Designing a minibinder against a PEP-CTERM protein

An arginine stands at the end of a long hydrophobic stretch of helix in the target, the PEP-CTERM protein sorting domain-containing protein from Desulfomicrobium orale. It marked one edge of the site covered by a helical minibinder of 92 residues. All structures and outcomes described here were predicted computationally, and none was tested by experiment.

Target sequence: MFLNPGFLTEVTPVKAQPLIGQYDLTFLGKEAAYNNSLLRMPGSEVIFKNSVTAVGETRANMDIASLWFESGLDGNRLAANVWPDDDSCVRIFRLLEDMTVNSIFLTKGMYLIGFNDMCTVDRDFDDMIISAKAVPVPGAVWLLSAGLAGVIGMRRRNRA

Starting binder: NHLTIMLMKLLLNELNGIEMGPNDEDLLHAVVVAQNAAHAAVQEAAAAIAADEELSEEEREKEEEEVEEMQELLDQIIERVAELDREFRAAQ

Folding the sequences together gives this model.
Amino acid sequence: MFLNPGFLTEVTPVKAQPLIGQYDLTFLGKEAAYNNSLLRMPGSEVIFKNSVTAVGETRANMDIASLWFESGLDGNRLAANVWPDDDSCVRIFRLLEDMTVNSIFLTKGMYLIGFNDMCTVDRDFDDMIISAKAVPVPGAVWLLSAGLAGVIGMRRRNRA
Amino acid sequence: NHLTIMLMKLLLNELNGIEMGPNDEDLLHAVVVAQNAAHAAVQEAAAAIAADEELSEEEREKEEEEVEEMQELLDQIIERVAELDREFRAAQ
């Protein structure tokens, strides 16, 4: 049984933002008749595919920016890491507490990414469901320091 | 971690002072880069807690509270960046 609105009562949707960096991805399953895929772009490498991927199958160190869902219905493709408040067939959730999905244990702070192959509001985005656990980026605080300095520097150039 | 929280608060304050004009594409890119870095820093902190088997129950609870504060700051940063993006687009 996949994500159903009742299963997510304790998960608050994360406001739309790109997930960045590398993630360990786990296929949690699907509730779809169509053979949907998760692809690495460019190159169209199949990462997960509804017809063959086992629940619990994991791909390590995947760059989230390169991942695209492909509908098995019409072959349409869209980036997996989209802003949730856009008109999107993808939803991203952050887990606010530990939970189990199809016998796969997920920990607080991981993400769930749900795909809807028909992009309709009356679907619950479970046509392919994956979890994403961030692979830590050593020195991320250094990146934050540099990013802050960059914003400050750009503001001075544009407003001075 | 307290350094990360301090840096995120400084970033949010900086973002709150920005007004986007039609020529601010480079500024918007810098803002997105900073948001992405804040996101990565929060993810690193959360992963460190999950990986640390030596934390006492009290230490773990304290660290989880700090990460929750980071998540709240990140949500505010993301929302502000979305506002700046909309403001930039409206100025075109």

In the starting model that arginine, target R155, formed a salt bridge with binder E14 and a hydrogen bond with the backbone of binder G17. The binder's first two helices laid leucines, alanines and a valine along the target helix. The second continued to a patch around target L19, I20 and Y111, while the third met target R94 and K108. Each round mutated the incumbent, the best design so far.

Consider first Q71R, which left predicted binding about where it was. The glutamine, on the binder's third helix, had rested against target R94, whereas the arginine found no steady partner. That contact seemed dispensable here, and the starting design remained the incumbent.

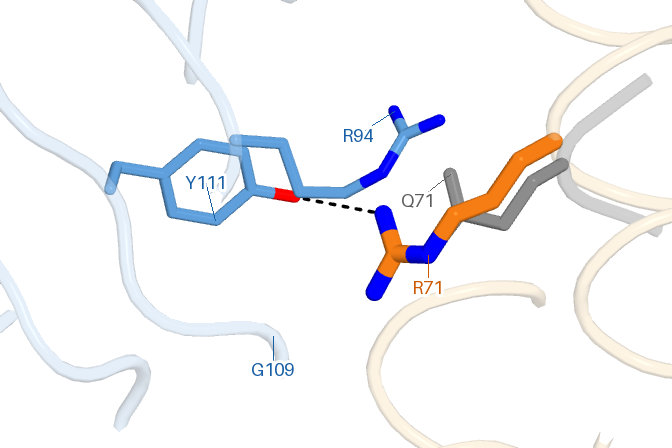
Binder Q71R near target R94, G109 and Y111, with the old side chain gray, the new one orange and target residues blue. In every panel, a dashed line is a polar contact in that particular model; a bond that most other predictions lack is treated as absent in the text.

Owing to E14I + D75W, the modelled complex weakened. Isoleucine on the first helix kept the contact with target I152 but gave up every interaction with R155. On the third helix, the aspartate had grazed target R94 and the tryptophan held nothing steadily, while binder D26 also left target M154. The lost salt bridge was a plausible cause, though neither mutation was tested alone. Both were discarded.

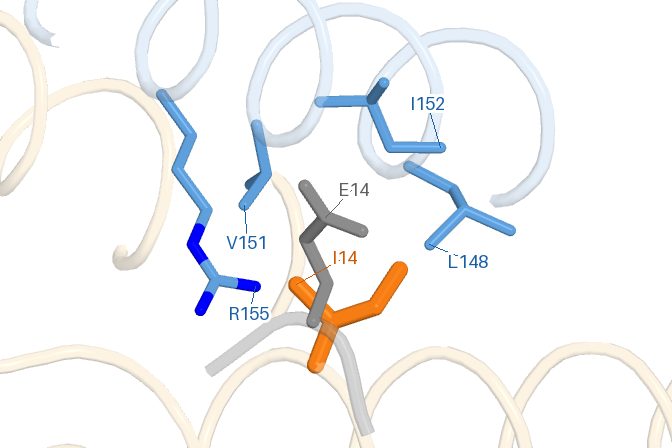
Binder E14I beside target L148, V151, I152 and R155.

For predicted binding, A34S was inconsequential. This second-helix position faced target G147, and serine was apparently small enough to sit there as alanine had. Binder D26 again lost target M154, this time without evident cost. The alanine stayed.

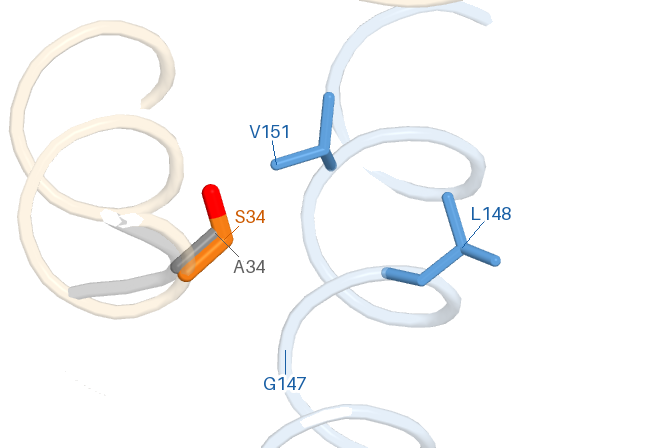
Binder A34S opposite target G147, L148 and V151.

The next round brought H39F, which improved predicted binding. The histidine, on the second helix, had touched target L19 and I20 and hydrogen-bonded to Y111 and the P18 backbone. Phenylalanine kept only I20, but binder Q43 now bonded to target Y111, and binder A40 met target V137. I suspect that a nonpolar ring suited this greasy loop and let its neighbors settle better. The mutant became the incumbent.

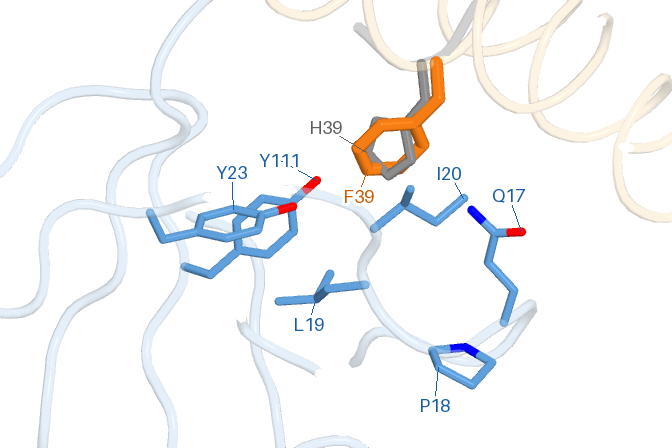
Binder H39F among target Q17, P18, L19, I20, Y23 and Y111.

With Q71R tried on this new background, the predicted complex weakened. The arginine again failed to hold target R94, and now binder E68 lost its salt bridge to target K108 and binder I78 left target Q17. This wider loosening of the third helix may explain why a previously neutral mutation did harm. It was not kept.

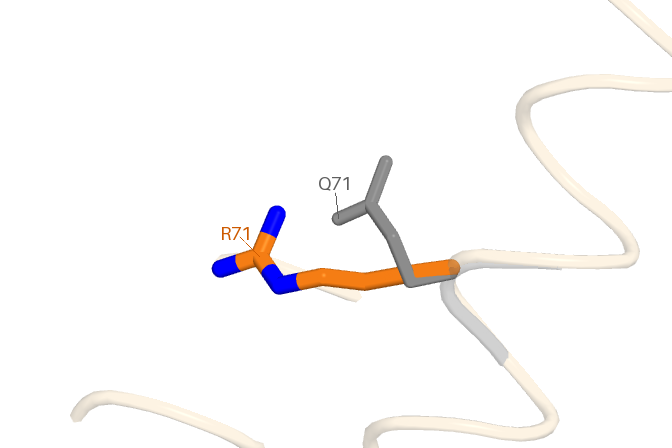
Binder Q71R, with the old binder laid onto the new pose and no target residue close enough to draw.

For modelled binding, G17W made little difference. The glycine ending the first helix had made a backbone hydrogen bond to target R155, which the tryptophan merely brushed. Binder E14 lost its backbone bond and packing there but kept the salt bridge, and binder F39 gained target L19. The backbone bonds looked expendable, and the incumbent stood.

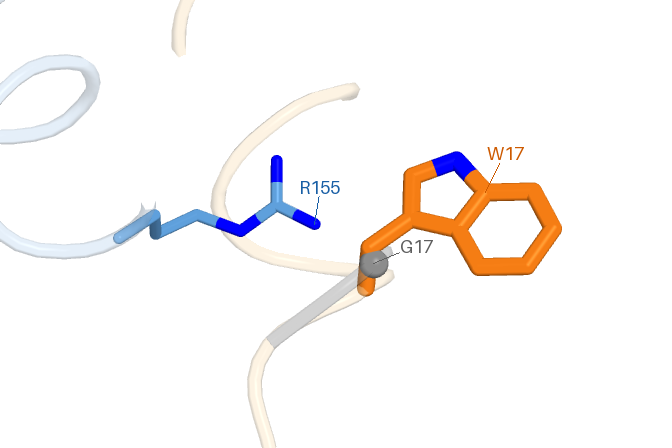
Binder G17W next to target R155.

Consider E44F, which left computed binding much the same. The glutamate, on the second helix, had touched target P138 and A140 and hydrogen-bonded to the backbone of G139 and A140, where the target helix begins. Phenylalanine lay against target V137 and P138 instead, and binder F39 again reached target L19. Nonpolar contact may have paid for the lost bonds, but the mutation was not adopted.

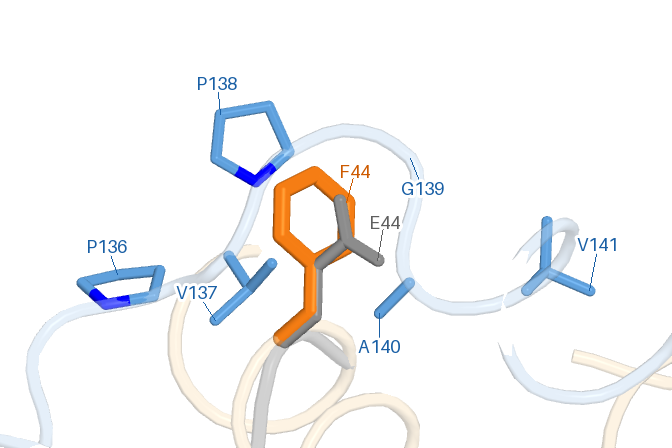
Binder E44F alongside target residues P136 through V141.

After L27R, the complex was predicted to hold as before. The second-helix leucine had lain against target M154 and R155; arginine kept M154 and traded the like-charged R155 for N158. Binder E14 and G17 lost their backbone bonds to target R155, and E14 its packing too, while binder F39 picked up target L19. The salt bridge again survived, which may be why the change was tolerated. Leucine was retained.

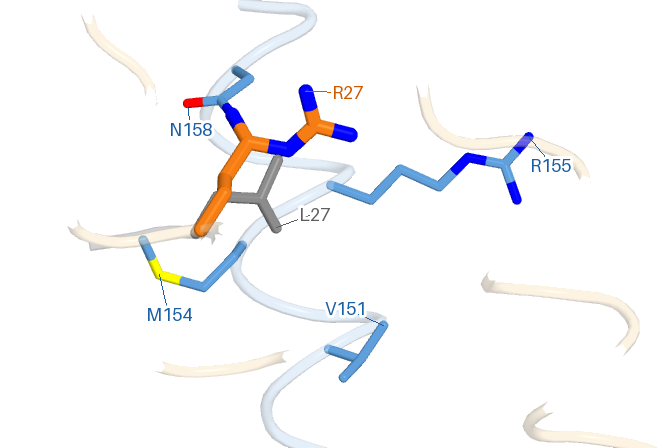
Binder L27R near target V151, M154, R155 and N158.

For predicted binding to the target, Q35R was beneficial. The glutamine on the second helix had only skimmed target Q17 and I20, but the longer arginine lay against Q17 and hydrogen-bonded to it. Binder F39 gained target L19, and binder D75 formed a salt bridge with target R94. Since the L19 contact had also appeared in neutral rounds, the arginine's reach seemed the likelier explanation. Q35R joined H39F in the incumbent.

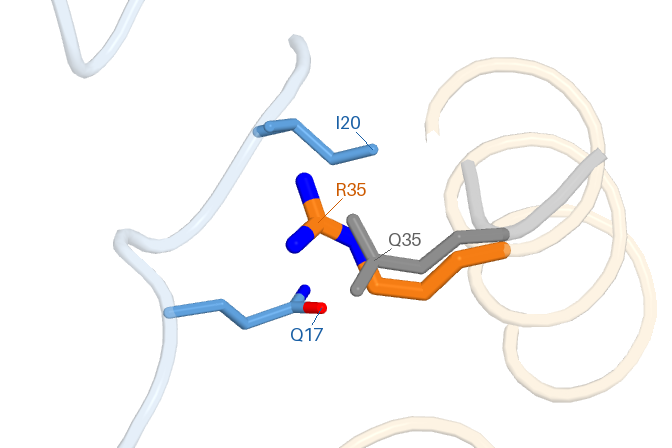
Binder Q35R beside target Q17 and I20.

Then came L3V, which left expected binding alone. Leucine near the start of the first helix had leaned on target V141, and the shorter valine scarcely reached it. This peripheral contact apparently contributed little, and the incumbent was unchanged.

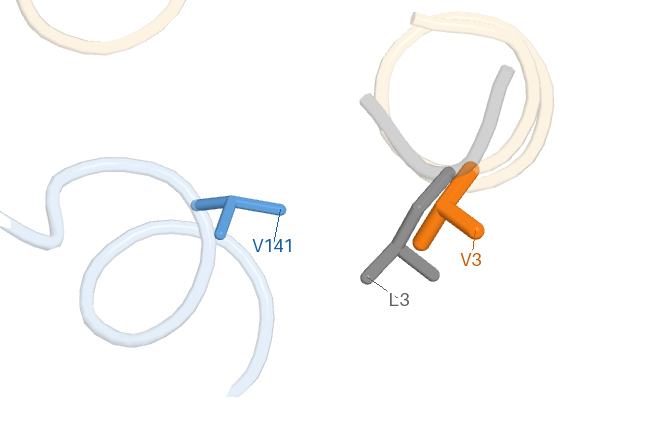
Binder L3V facing target V141.

With G17E, the modelled complex stayed about as strong. Although its charge suited target R155, the glutamate only grazed it. The backbone bonds from binder positions 14 and 17 disappeared, along with E14's packing on target R155, just as with tryptophan. Binder D75 also lost its salt bridge to target R94, suggesting that this pair was not essential. Glycine stayed.

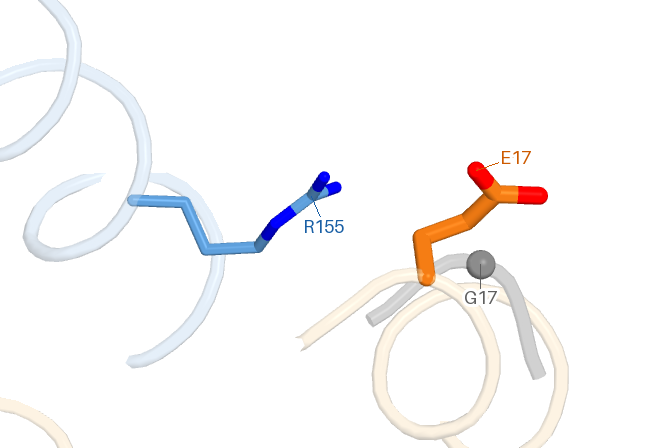
Binder G17E next to target R155.

For computed binding, Q71R + I78L was beneficial. Both sat on the third helix. This time the arginine stayed against target R94 despite their like charges, while the leucine only brushed target Q17 and I20, where isoleucine had pressed against Q17. Binder R35 gained target I20, but the salt bridges from binder E68 to target K108 and from binder D75 to target R94 were lost. These contacts did not explain the gain. Q71R had not helped on earlier backgrounds, but I78L was never tried alone, so the credit went to the pair, and both entered the incumbent.

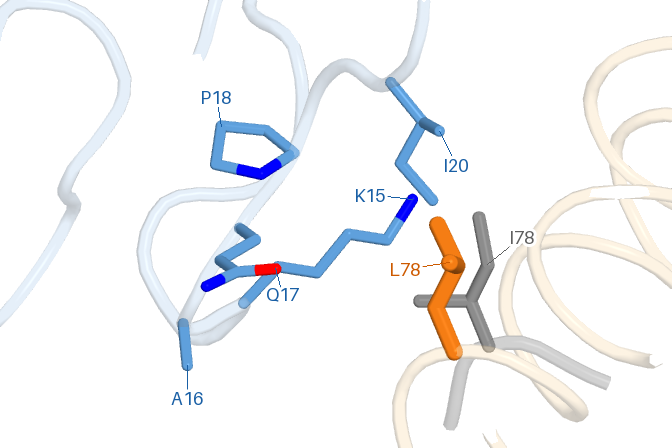
Binder I78L near target K15, A16, Q17, P18 and I20.

Consider Q43V, which had little effect on predicted binding. This second-helix glutamine had hydrogen-bonded to target Y111 and touched A134. Valine could not make the bond, but kept A134 and added target P136, in what looked like an even exchange of polar for nonpolar contact. The incumbent kept its glutamine.

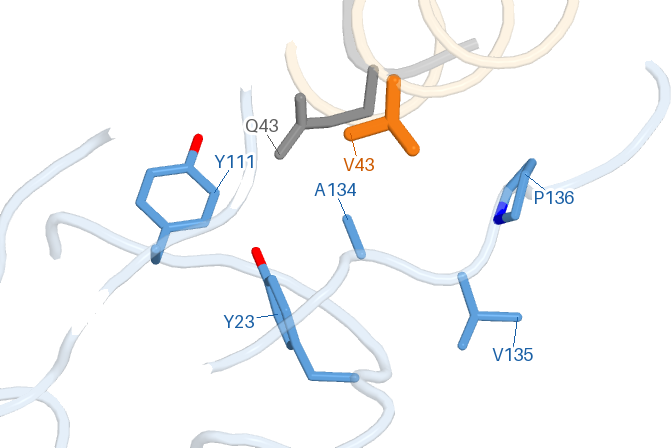
Binder Q43V among target Y23, Y111, A134, V135 and P136.

Owing to F39Q + R71Q, the predicted complex weakened greatly. Glutamine at binder position 39 replaced the ring's packing against target L19 and I20 with a hydrogen bond to the I20 backbone. Nearby, binder R35 lost target I20 and binder Q43 lost its bond to target Y111. The restored Q71 still touched target R94, and target K108 switched its salt bridge from binder E64 to E68. Loss of the ring was my main suspect, consistent with the earlier gain from H39F, although the reversion may have contributed. Neither was kept.

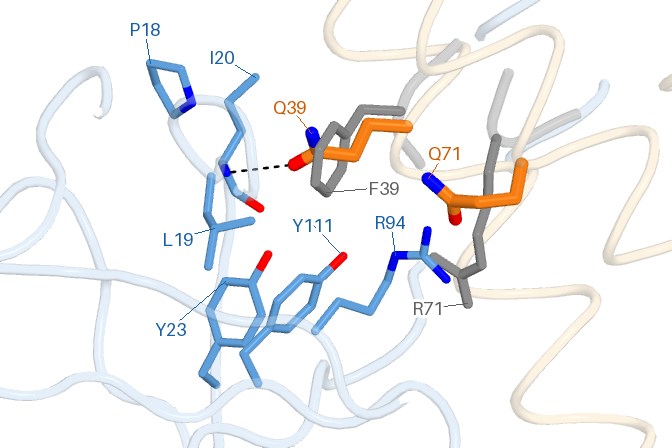
Binder F39Q + R71Q with target P18, L19, I20, Y23, R94 and Y111.

For modelled binding, L11W + A30G was harmful. Tryptophan on the first helix kept the leucine's contact with target L148 and added V151, while glycine on the second helix largely gave up the alanine's hold on V151. Binder E14 and Q43 gained packing against target L148 and Y111, respectively, but binder L7, L27 and E44 lost it against target S145, R155 and A140. The bulky ring may have shifted the helices, or the glycine may have destabilized its own; this round could not separate the two. The incumbent stood.

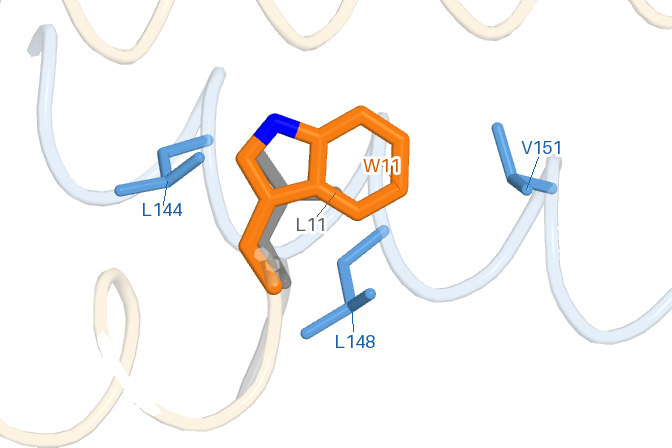
Binder L11W against target L144, L148 and V151.

The best design overall carried Q35R + H39F + Q71R + I78L. It was predicted to bind far better than the start, and its interface was modelled with confidence.

Final binder: NHLTIMLMKLLLNELNGIEMGPNDEDLLHAVVVARNAAFAAVQEAAAAIAADEELSEEEREKEEEEVEEMRELLDQILERVAELDREFRAAQ

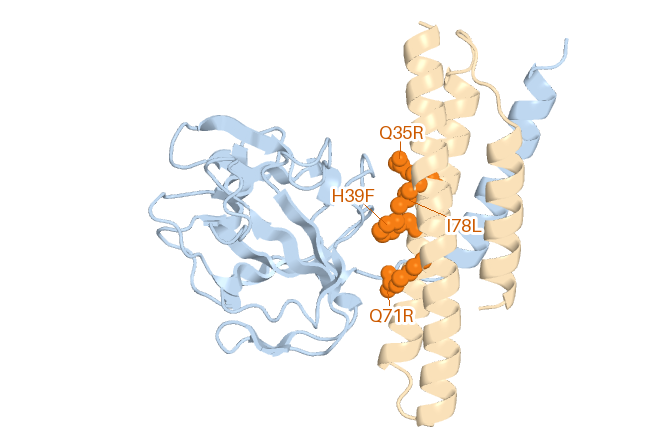
The whole final complex, with the target pale blue, the binder pale orange and side chains that differ from the start as orange spheres.

Taken together, the predictions favored a binder that covered both the target's hydrophobic helix and its Q17 to I20 loop. The helix was held by binder leucines 7, 10, 11 and 27, V31, and small residues at 30, 34, 37 and 41, with binder E14 supplying an acid for target R155. At the loop, the clearest preferences were phenylalanine over the more polar histidine at binder position 39 and a long arginine at 35. Binder R71 and L78 were favored as a pair, in a model where binder E64 and E68 met target K108 and R94. Binder positions 43 and 44 accepted polar or nonpolar side chains, and 3, 17, 27 and 34 tolerated the substitutions tried. The predictions argued against Q71R on its own and, less certainly because these changes came in pairs, against removing the acid at 14, replacing the ring at 39 with glutamine, or combining bulk at 11 with glycine at 30.